Biochemist: The target is spermidine N(1)-acetyltransferase from Bacteroidota: MLRSKNILLRACEPDDLPLMYEWENNTSNWLLSDTVKPFSKYTLGEFIQQDQSDIFTTKQQRFVIQLFQPLKTIGFIDLYQYDPVHRRAGVGILIGDETERKKGYAAESIECLKNYARQTLNLHQLFCYIQASNKASIKLFQQSGFTSVGVLKDWLIYNQKPEDVMLYQHIL

The starting minibinder is: SFIFLYRLLVFLLQKAEAEGSEAGRAQAEKTRRKIEIVEPFMLAGGNGDPNPEMAEELRRRLAQ

In silico complex, binder last:
Amino acid sequence: MLRSKNILLRACEPDDLPLMYEWENNTSNWLLSDTVKPFSKYTLGEFIQQDQSDIFTTKQQRFVIQLFQPLKTIGFIDLYQYDPVHRRAGVGILIGDETERKKGYAAESIECLKNYARQTLNLHQLFCYIQASNKASIKLFQQSGFTSVGVLKDWLIYNQKPEDVMLYQHIL
Amino acid sequence: SFIFLYRLLVFLLQKAEAEGSEAGRAQAEKTRRKIEIVEPFMLAGGNGDPNPEMAEELRRRLAQ
Repeated sequence: MLRSKNILLRACEPDDLPLMYEWENNTSNWLLSDTVKPFSKYTLGEFIQQDQSDIFTTKQQRFVIQLFQPLKTIGFIDLYQYDPVHRRAGVGILIGDETERKKGYAAESIECLKNYARQTLNLHQLFCYIQASNKASIKLFQQSGFTSVGVLKDWLIYNQKPEDVMLYQHIL
Repeated sequence: SFIFLYRLLVFLLQKAEAEGSEAGRAQAEKTRRKIEIVEPFMLAGGNGDPNPEMAEELRRRLAQ
């Protein structure tokens, strides 16, 4: 377990399934459920069981962000595309509890993850992609020691309009 | 989040590959194509609000 002043990062447990389903439903279920069948909670349960495996096997890992006071789960932080040869991984974060956003918990969670990545996983760097129009996310990662290393112009096209994507990295 | 969608697709790919059958290989290929569609949308979050227009575009591409 990784601990800081206000939050801890812990492994996913089966009891986390209802909140994970709820908070990821707006993105994952909606994106997968344009068929007649909604996204399966059984499949999510299997995903949680696999995520308890070591990151060297899965190349990805999710932590639950848990607040101490009041005691509750507020979100998730992820490592993905773990590469032990080049010693890097991608980062994503979701503060699913809207009432706990903009209180510094996302930044605190990223700091905990940086320590874990350096000390436990022996990573050399973390990276992420940020939509250029997402000023809040840019501010969060810049204040967390990430630097812009490039702009991917017109990287996404959706609803007939292009969108720039920024690449950020943090050397550990 | 779109990163979560990617991670779930990676899990489904690994599951399909572990089956070791012709059906598992076919499902793995379908899942790999979905992963390629999702990869450009793997944007770091923070506050968790998805872009609804981006999500609709991703849904359209995944349904094809």

Structural biologist: All structures and effects on binding discussed here are computed, not measured.

Biochemist: Would the Met54Lys design be a stronger or a weaker candidate for binding the target?

Structural biologist: Weaker, the prediction says. Met54, in the binder's third helix, lies against the target's Leu156 and Tyr158. Lysine keeps Tyr158 and hydrogen-bonds to the target's Gln131, but leaves Leu156. The new bond probably fails to repay the lost hydrophobic contact. The starting design remains the incumbent, our best so far.

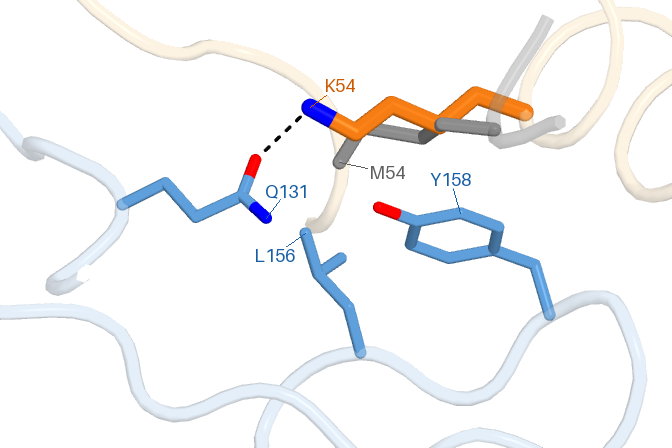
Met54Lys, with the old side chain in gray, the new one in orange, and target residues Gln131, Leu156 and Tyr158 in blue. Dashes in these pictures mark polar contacts in a single prediction; the text follows the consensus of the predictions, so the two can differ.

Biochemist: Does Val10Met leave binding unchanged?

Structural biologist: Yes, predicted binding is about the same. Val10, in the binder's first helix, rests on the target's Gln60, which the longer methionine only grazes. The binder's Tyr6 also loses its hydrogen bond to the target's Gln81, with no evident net cost. Valine stays.

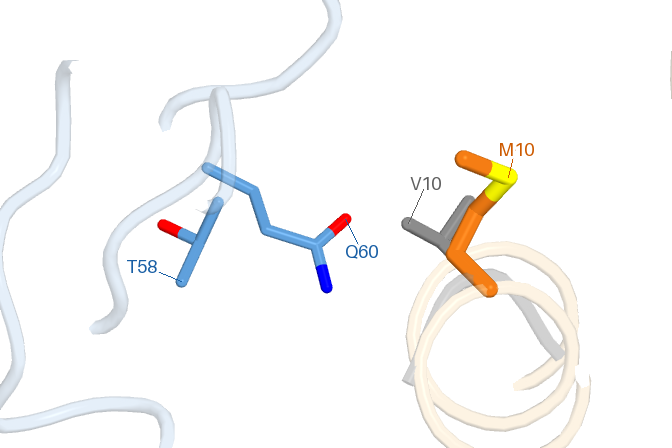
Val10Met beside target residues Thr58 and Gln60.

Biochemist: What does Pro40Ala do to affinity?

Structural biologist: Predicted affinity falls sharply, so proline stays. Pro40, in the binder's second helix, only brushes the target's Trp155 and Leu156, and the alanine cannot be placed reliably. Such light contacts don't explain the loss. Proline restricts the backbone, so it may set the course of the binder loop just beyond it.

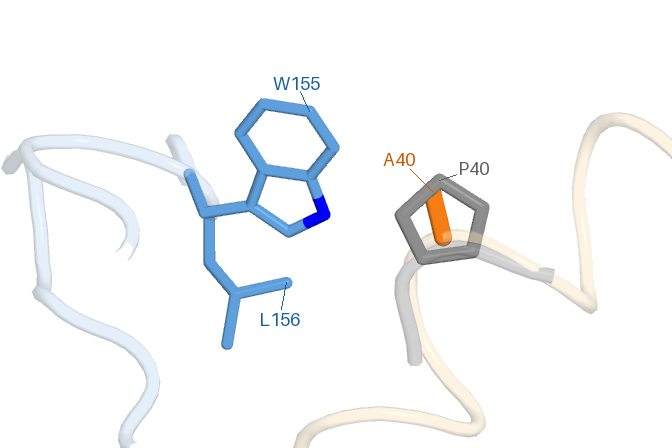
Pro40Ala near target residues Trp155 and Leu156.

Biochemist: Would Phe41Val make a stronger or a weaker candidate?

Structural biologist: Much weaker, as modelled, and the incumbent stands. Both side chains reach the target's Leu156 from the second helix, and the binder's Glu39 even gains a hydrogen bond to the target's Gln81. My inference is that a small, branched valine cannot fill the space of the aromatic ring, and may also suit the helix less well.

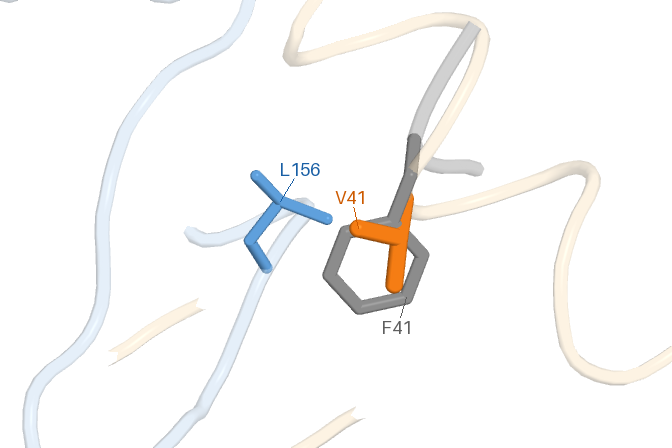
Phe41Val with target residue Leu156.

Biochemist: Is binding unchanged by Val10Phe?

Structural biologist: Yes, essentially, in the prediction. The ring keeps valine's contact with the target's Gln60 and extends to its Lys59, while the binder's Tyr6 again loses its bond to the target's Gln81. Position 10 seems to tolerate larger hydrophobic side chains without rewarding them, so valine is retained.

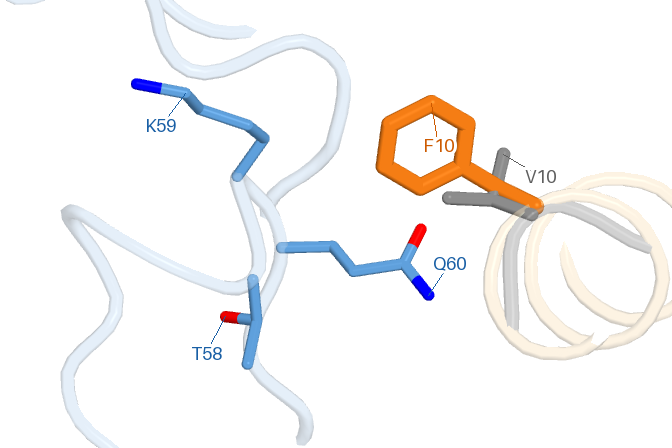
Val10Phe alongside target residues Thr58, Lys59 and Gln60.

Biochemist: How does Met54Asp affect affinity?

Structural biologist: Computed affinity decreases, and the replacement is dropped. Aspartate touches and hydrogen-bonds to the target's Tyr158 but gives up Leu156. Next door, the binder's Glu53 loses its hold on the target's Asn159. Both charges have now fared worse at position 54, which suggests that the missing nonpolar contact matters more than the sign.

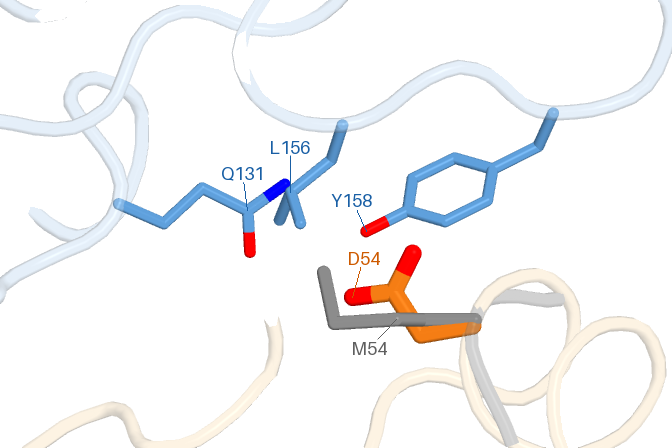
Met54Asp among target residues Gln131, Leu156 and Tyr158.

Biochemist: Would Ser1Gly/Glu56Asp be a stronger or a weaker design?

Structural biologist: Neither; it is predicted to be equivalent. The binder's first residue bonds to the target's Glu24 through its backbone, which glycine can do as well as serine. Position 56, in the third helix, has no lasting target contact with either acid. Neither replacement is kept.

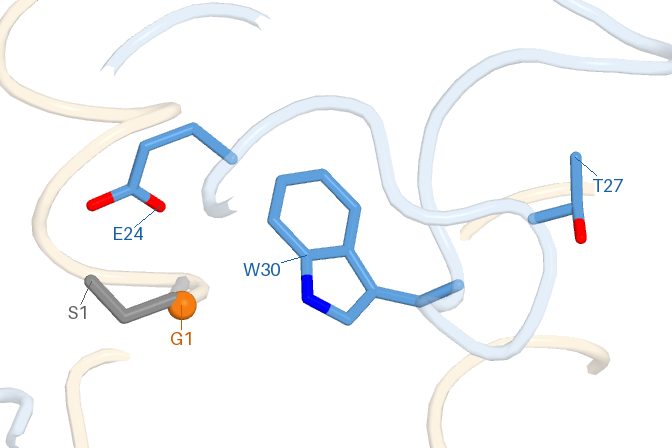
Ser1Gly near target residues Glu24, Thr27 and Trp30.

Biochemist: Does Ile3Val leave binding as it is?

Structural biologist: Yes, modelled binding holds level. Ile3, in the first helix, leans on the target's Tyr80. Valine preserves that contact and also meets the target's Asp78 and Gly92. Either branched hydrophobic side chain appears to fit, and touching more neighbours brings no clear benefit. Isoleucine stays.

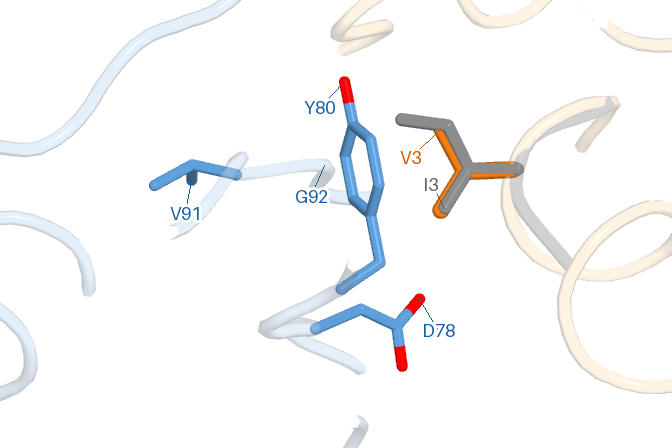
Ile3Val with target residues Asp78, Tyr80, Val91 and Gly92.

Biochemist: What is the effect of Met54Leu on affinity?

Structural biologist: None is discernible in the prediction, so the incumbent stands. Like methionine, leucine nestles against both Leu156 and Tyr158 of the target. Set beside lysine and aspartate, this supports the idea that the patch prefers a nonpolar partner, without needing methionine in particular.

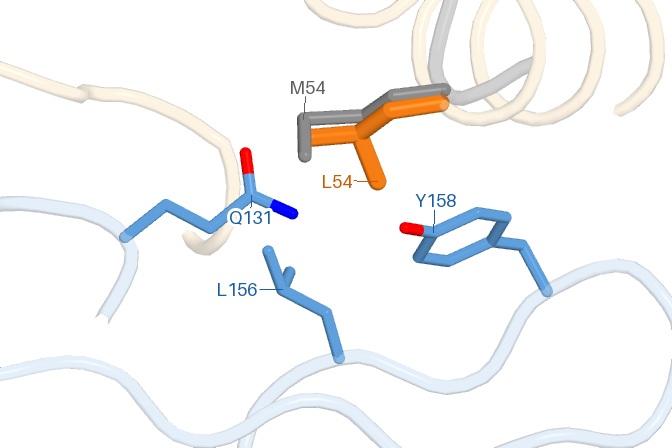
Met54Leu among target residues Gln131, Leu156 and Tyr158.

Biochemist: Is Asp49Asn a stronger or a weaker candidate?

Structural biologist: Neither, by the computed result, and it isn't adopted. Asp49, in the binder loop between the second and third helices, forms a salt bridge with the target's Arg101 but also sits near its negatively charged Glu98. Asparagine has no steady partner. Removing an attraction and a repulsion together may roughly cancel out.

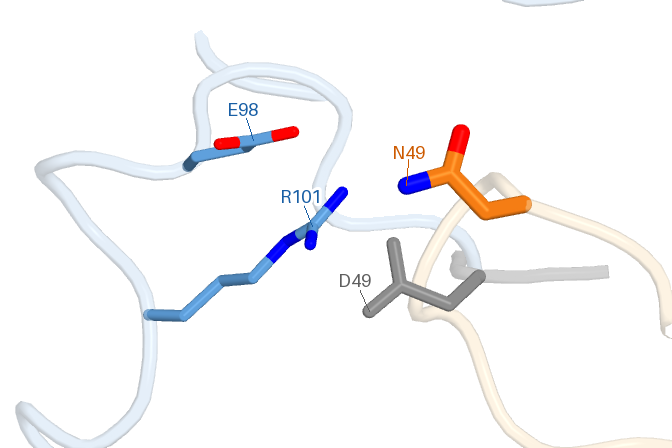
Asp49Asn with target residues Glu98 and Arg101.

Biochemist: Does Met54Gln/Arg59Leu leave binding unchanged?

Structural biologist: No, predicted binding goes down, and both are discarded. Glutamine hydrogen-bonds to the target's Gln131 and Tyr158 but loses Leu156. Further along the third helix, leucine touches the target's Leu31 as Arg59 does. The result fits the other polar replacements at position 54, though I can't divide the blame within this pair.

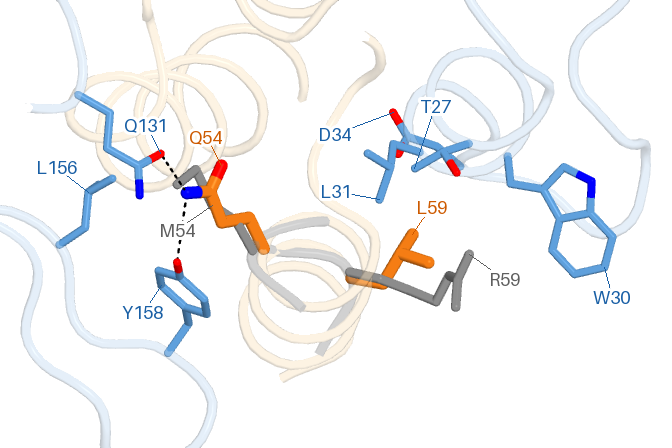
Met54Gln/Arg59Leu with target residues including Trp30, Leu31, Gln131, Leu156 and Tyr158.

Biochemist: How does affinity respond to Gly48Asn?

Structural biologist: Modelled affinity hardly moves, so glycine stays. This loop residue skims the target's Leu94 and Arg101, and asparagine adds only glancing contacts with its Trp23 and Gly96. The binder's Asn47 loses a backbone hydrogen bond to that same arginine. There seems to be room for a side chain, but little for this one to grip.

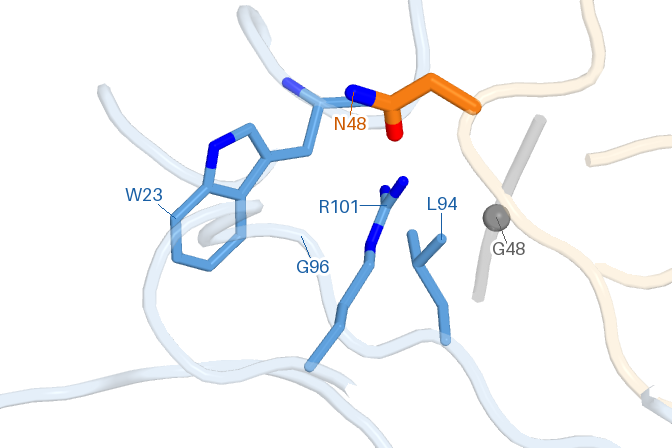
Gly48Asn near target residues Trp23, Leu94, Gly96 and Arg101.

Biochemist: Would Gly46Ala/Met54Lys be stronger or weaker?

Structural biologist: Stronger, as predicted, and this design becomes the incumbent with both replacements. In the binder loop, Gly46 makes backbone-to-backbone hydrogen bonds with the target's Ile93 and Ile95; alanine keeps only the link to Ile95. Lys54 bonds to the target's Gln131 and here touches both Leu156 and Tyr158, while the binder's Leu43 also reaches Gln131.

Since Met54Lys alone fares worse, alanine is the likely source of the gain, either by itself or in combination with lysine. Its contacts don't show why. Perhaps it steadies the loop by limiting backbone freedom.

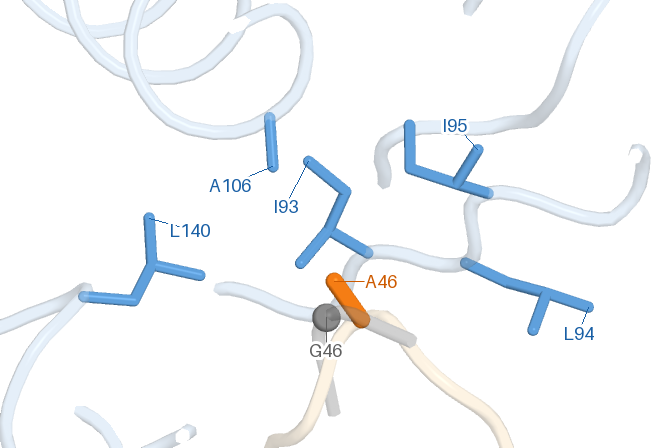
Gly46Ala with target residues Ile93, Leu94, Ile95, Ala106 and Leu140.

Biochemist: Does binding stay the same with Arg7Lys?

Structural biologist: No, computed binding goes up, and Lys7 joins the incumbent. Arg7, in the first helix, forms salt bridges with the target's Asp51 and Asp78, close to its positively charged Arg62. Lysine loses Asp51 but keeps the Asp78 bridge, still lies against the target's Phe47 and Gln60, and adds a hydrogen bond to its Gln61 backbone. Arg62 remains close, so the smaller charged group may simply fit this crowded site better.

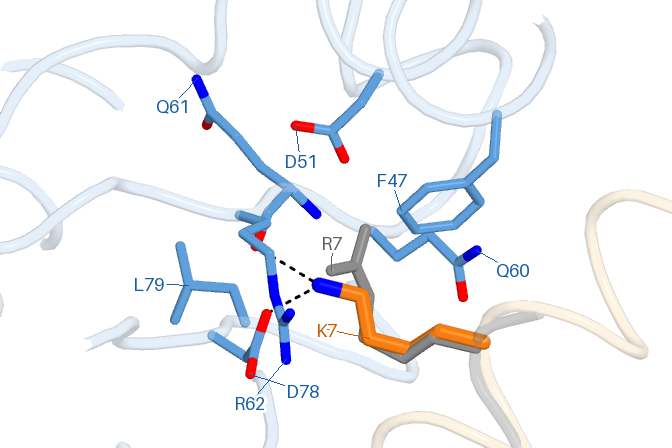
Arg7Lys among target residues including Phe47, Asp51, Gln61, Arg62 and Asp78.

Biochemist: What does Lys7Arg/Met42Leu do to affinity?

Structural biologist: Predicted affinity drops steeply, and the incumbent is unchanged. Arginine regains the target's Asp51 and gives up the bond to its Gln61 backbone. In the loop, leucine meets the target's Tyr80 as Met42 does, but the binder's Leu43 loses the target's Gln131, and its Ala44 loses a backbone bond to the target's Ser137. Undoing Lys7 presumably costs something, and the size of the drop suggests that leucine also unsettles the loop.

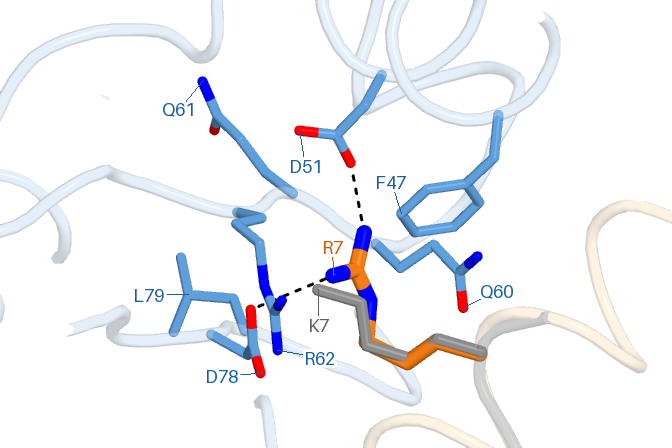
Lys7Arg among target residues including Phe47, Asp51, Gln61, Arg62 and Asp78.

Biochemist: Would Phe2Val give a stronger or a weaker candidate?

Structural biologist: A stronger one, as modelled, so Val2 is carried forward. Phe2, at the start of the first helix, has no persistent target contact, and valine only brushes the target's Trp30. Elsewhere, the binder's Leu5 and Ala55 settle against the target's Trp30 and Asn29 respectively, while the binder's Leu62 leaves the target's Leu31. Removing a bulky ring may let the neighbouring surfaces fit together more closely.

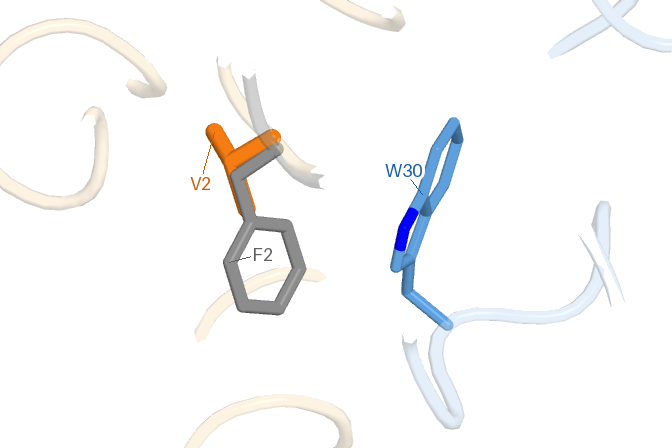
Phe2Val beside target residue Trp30.

Biochemist: Does Arg59Met leave binding unchanged?

Structural biologist: No, binding is expected to weaken, so arginine stays. In the incumbent, Arg59 hydrogen-bonds to the backbone of the target's Asn29. Methionine's side chain cannot donate that bond and finds no stable contact. The binder's Ala55 also parts from Asn29, and its Ala44 loses the bond to the target's Ser137. In this design, arginine plausibly tethers the third helix.

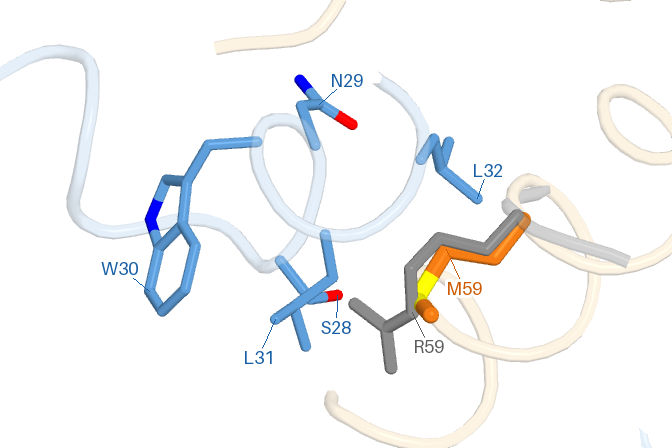
Arg59Met near target residues Ser28, Asn29, Trp30, Leu31 and Leu32.

Biochemist: Which design is best overall?

Structural biologist: The one carrying Phe2Val/Arg7Lys/Gly46Ala/Met54Lys. It is predicted to bind far better than the starting design, and its interface is modelled with confidence.

Its sequence is: SVIFLYKLLVFLLQKAEAEGSEAGRAQAEKTRRKIEIVEPFMLAGANGDPNPEKAEELRRRLAQ

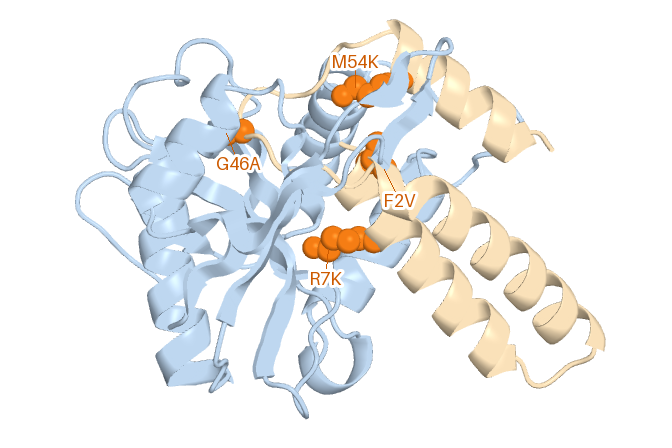
The whole final complex, with the target in pale blue, the binder in pale orange, and side chains that differ from the start as orange spheres.

Biochemist: So what does this target want from a binder?

Structural biologist: The predictions favor a first helix with a hydrophobic face and well-placed charges. The binder's Phe4, Leu8 and Phe11 gather around the target's Phe47, and its Lys15 pairs with the target's Glu46, although no design varies those positions. Lysine is preferred to arginine at binder position 7, facing the target's Asp78, and valine to phenylalanine at position 2. Positions 3 and 10 accept the hydrophobic alternatives tried.

In the second helix and the loop after it, they favor keeping Pro40, the aromatic Phe41 and probably Met42, with alanine at 46. That loop attaches largely through its backbone, with Ala44 bonding to the target's Tyr129 and Ser137, and Ala46 to its Ile95, so shape likely matters as much as side-chain chemistry.

In the third helix, they favor Arg59 reaching the backbone of the target's Asn29. Position 54 does best with methionine or leucine when changed alone; the best design carries lysine there, but nothing shows that lysine itself helps. Avoid replacing Pro40 with alanine, shrinking Phe41 to valine, or assuming that a new hydrogen bond will make up for lost hydrophobic contact with the target's Leu156.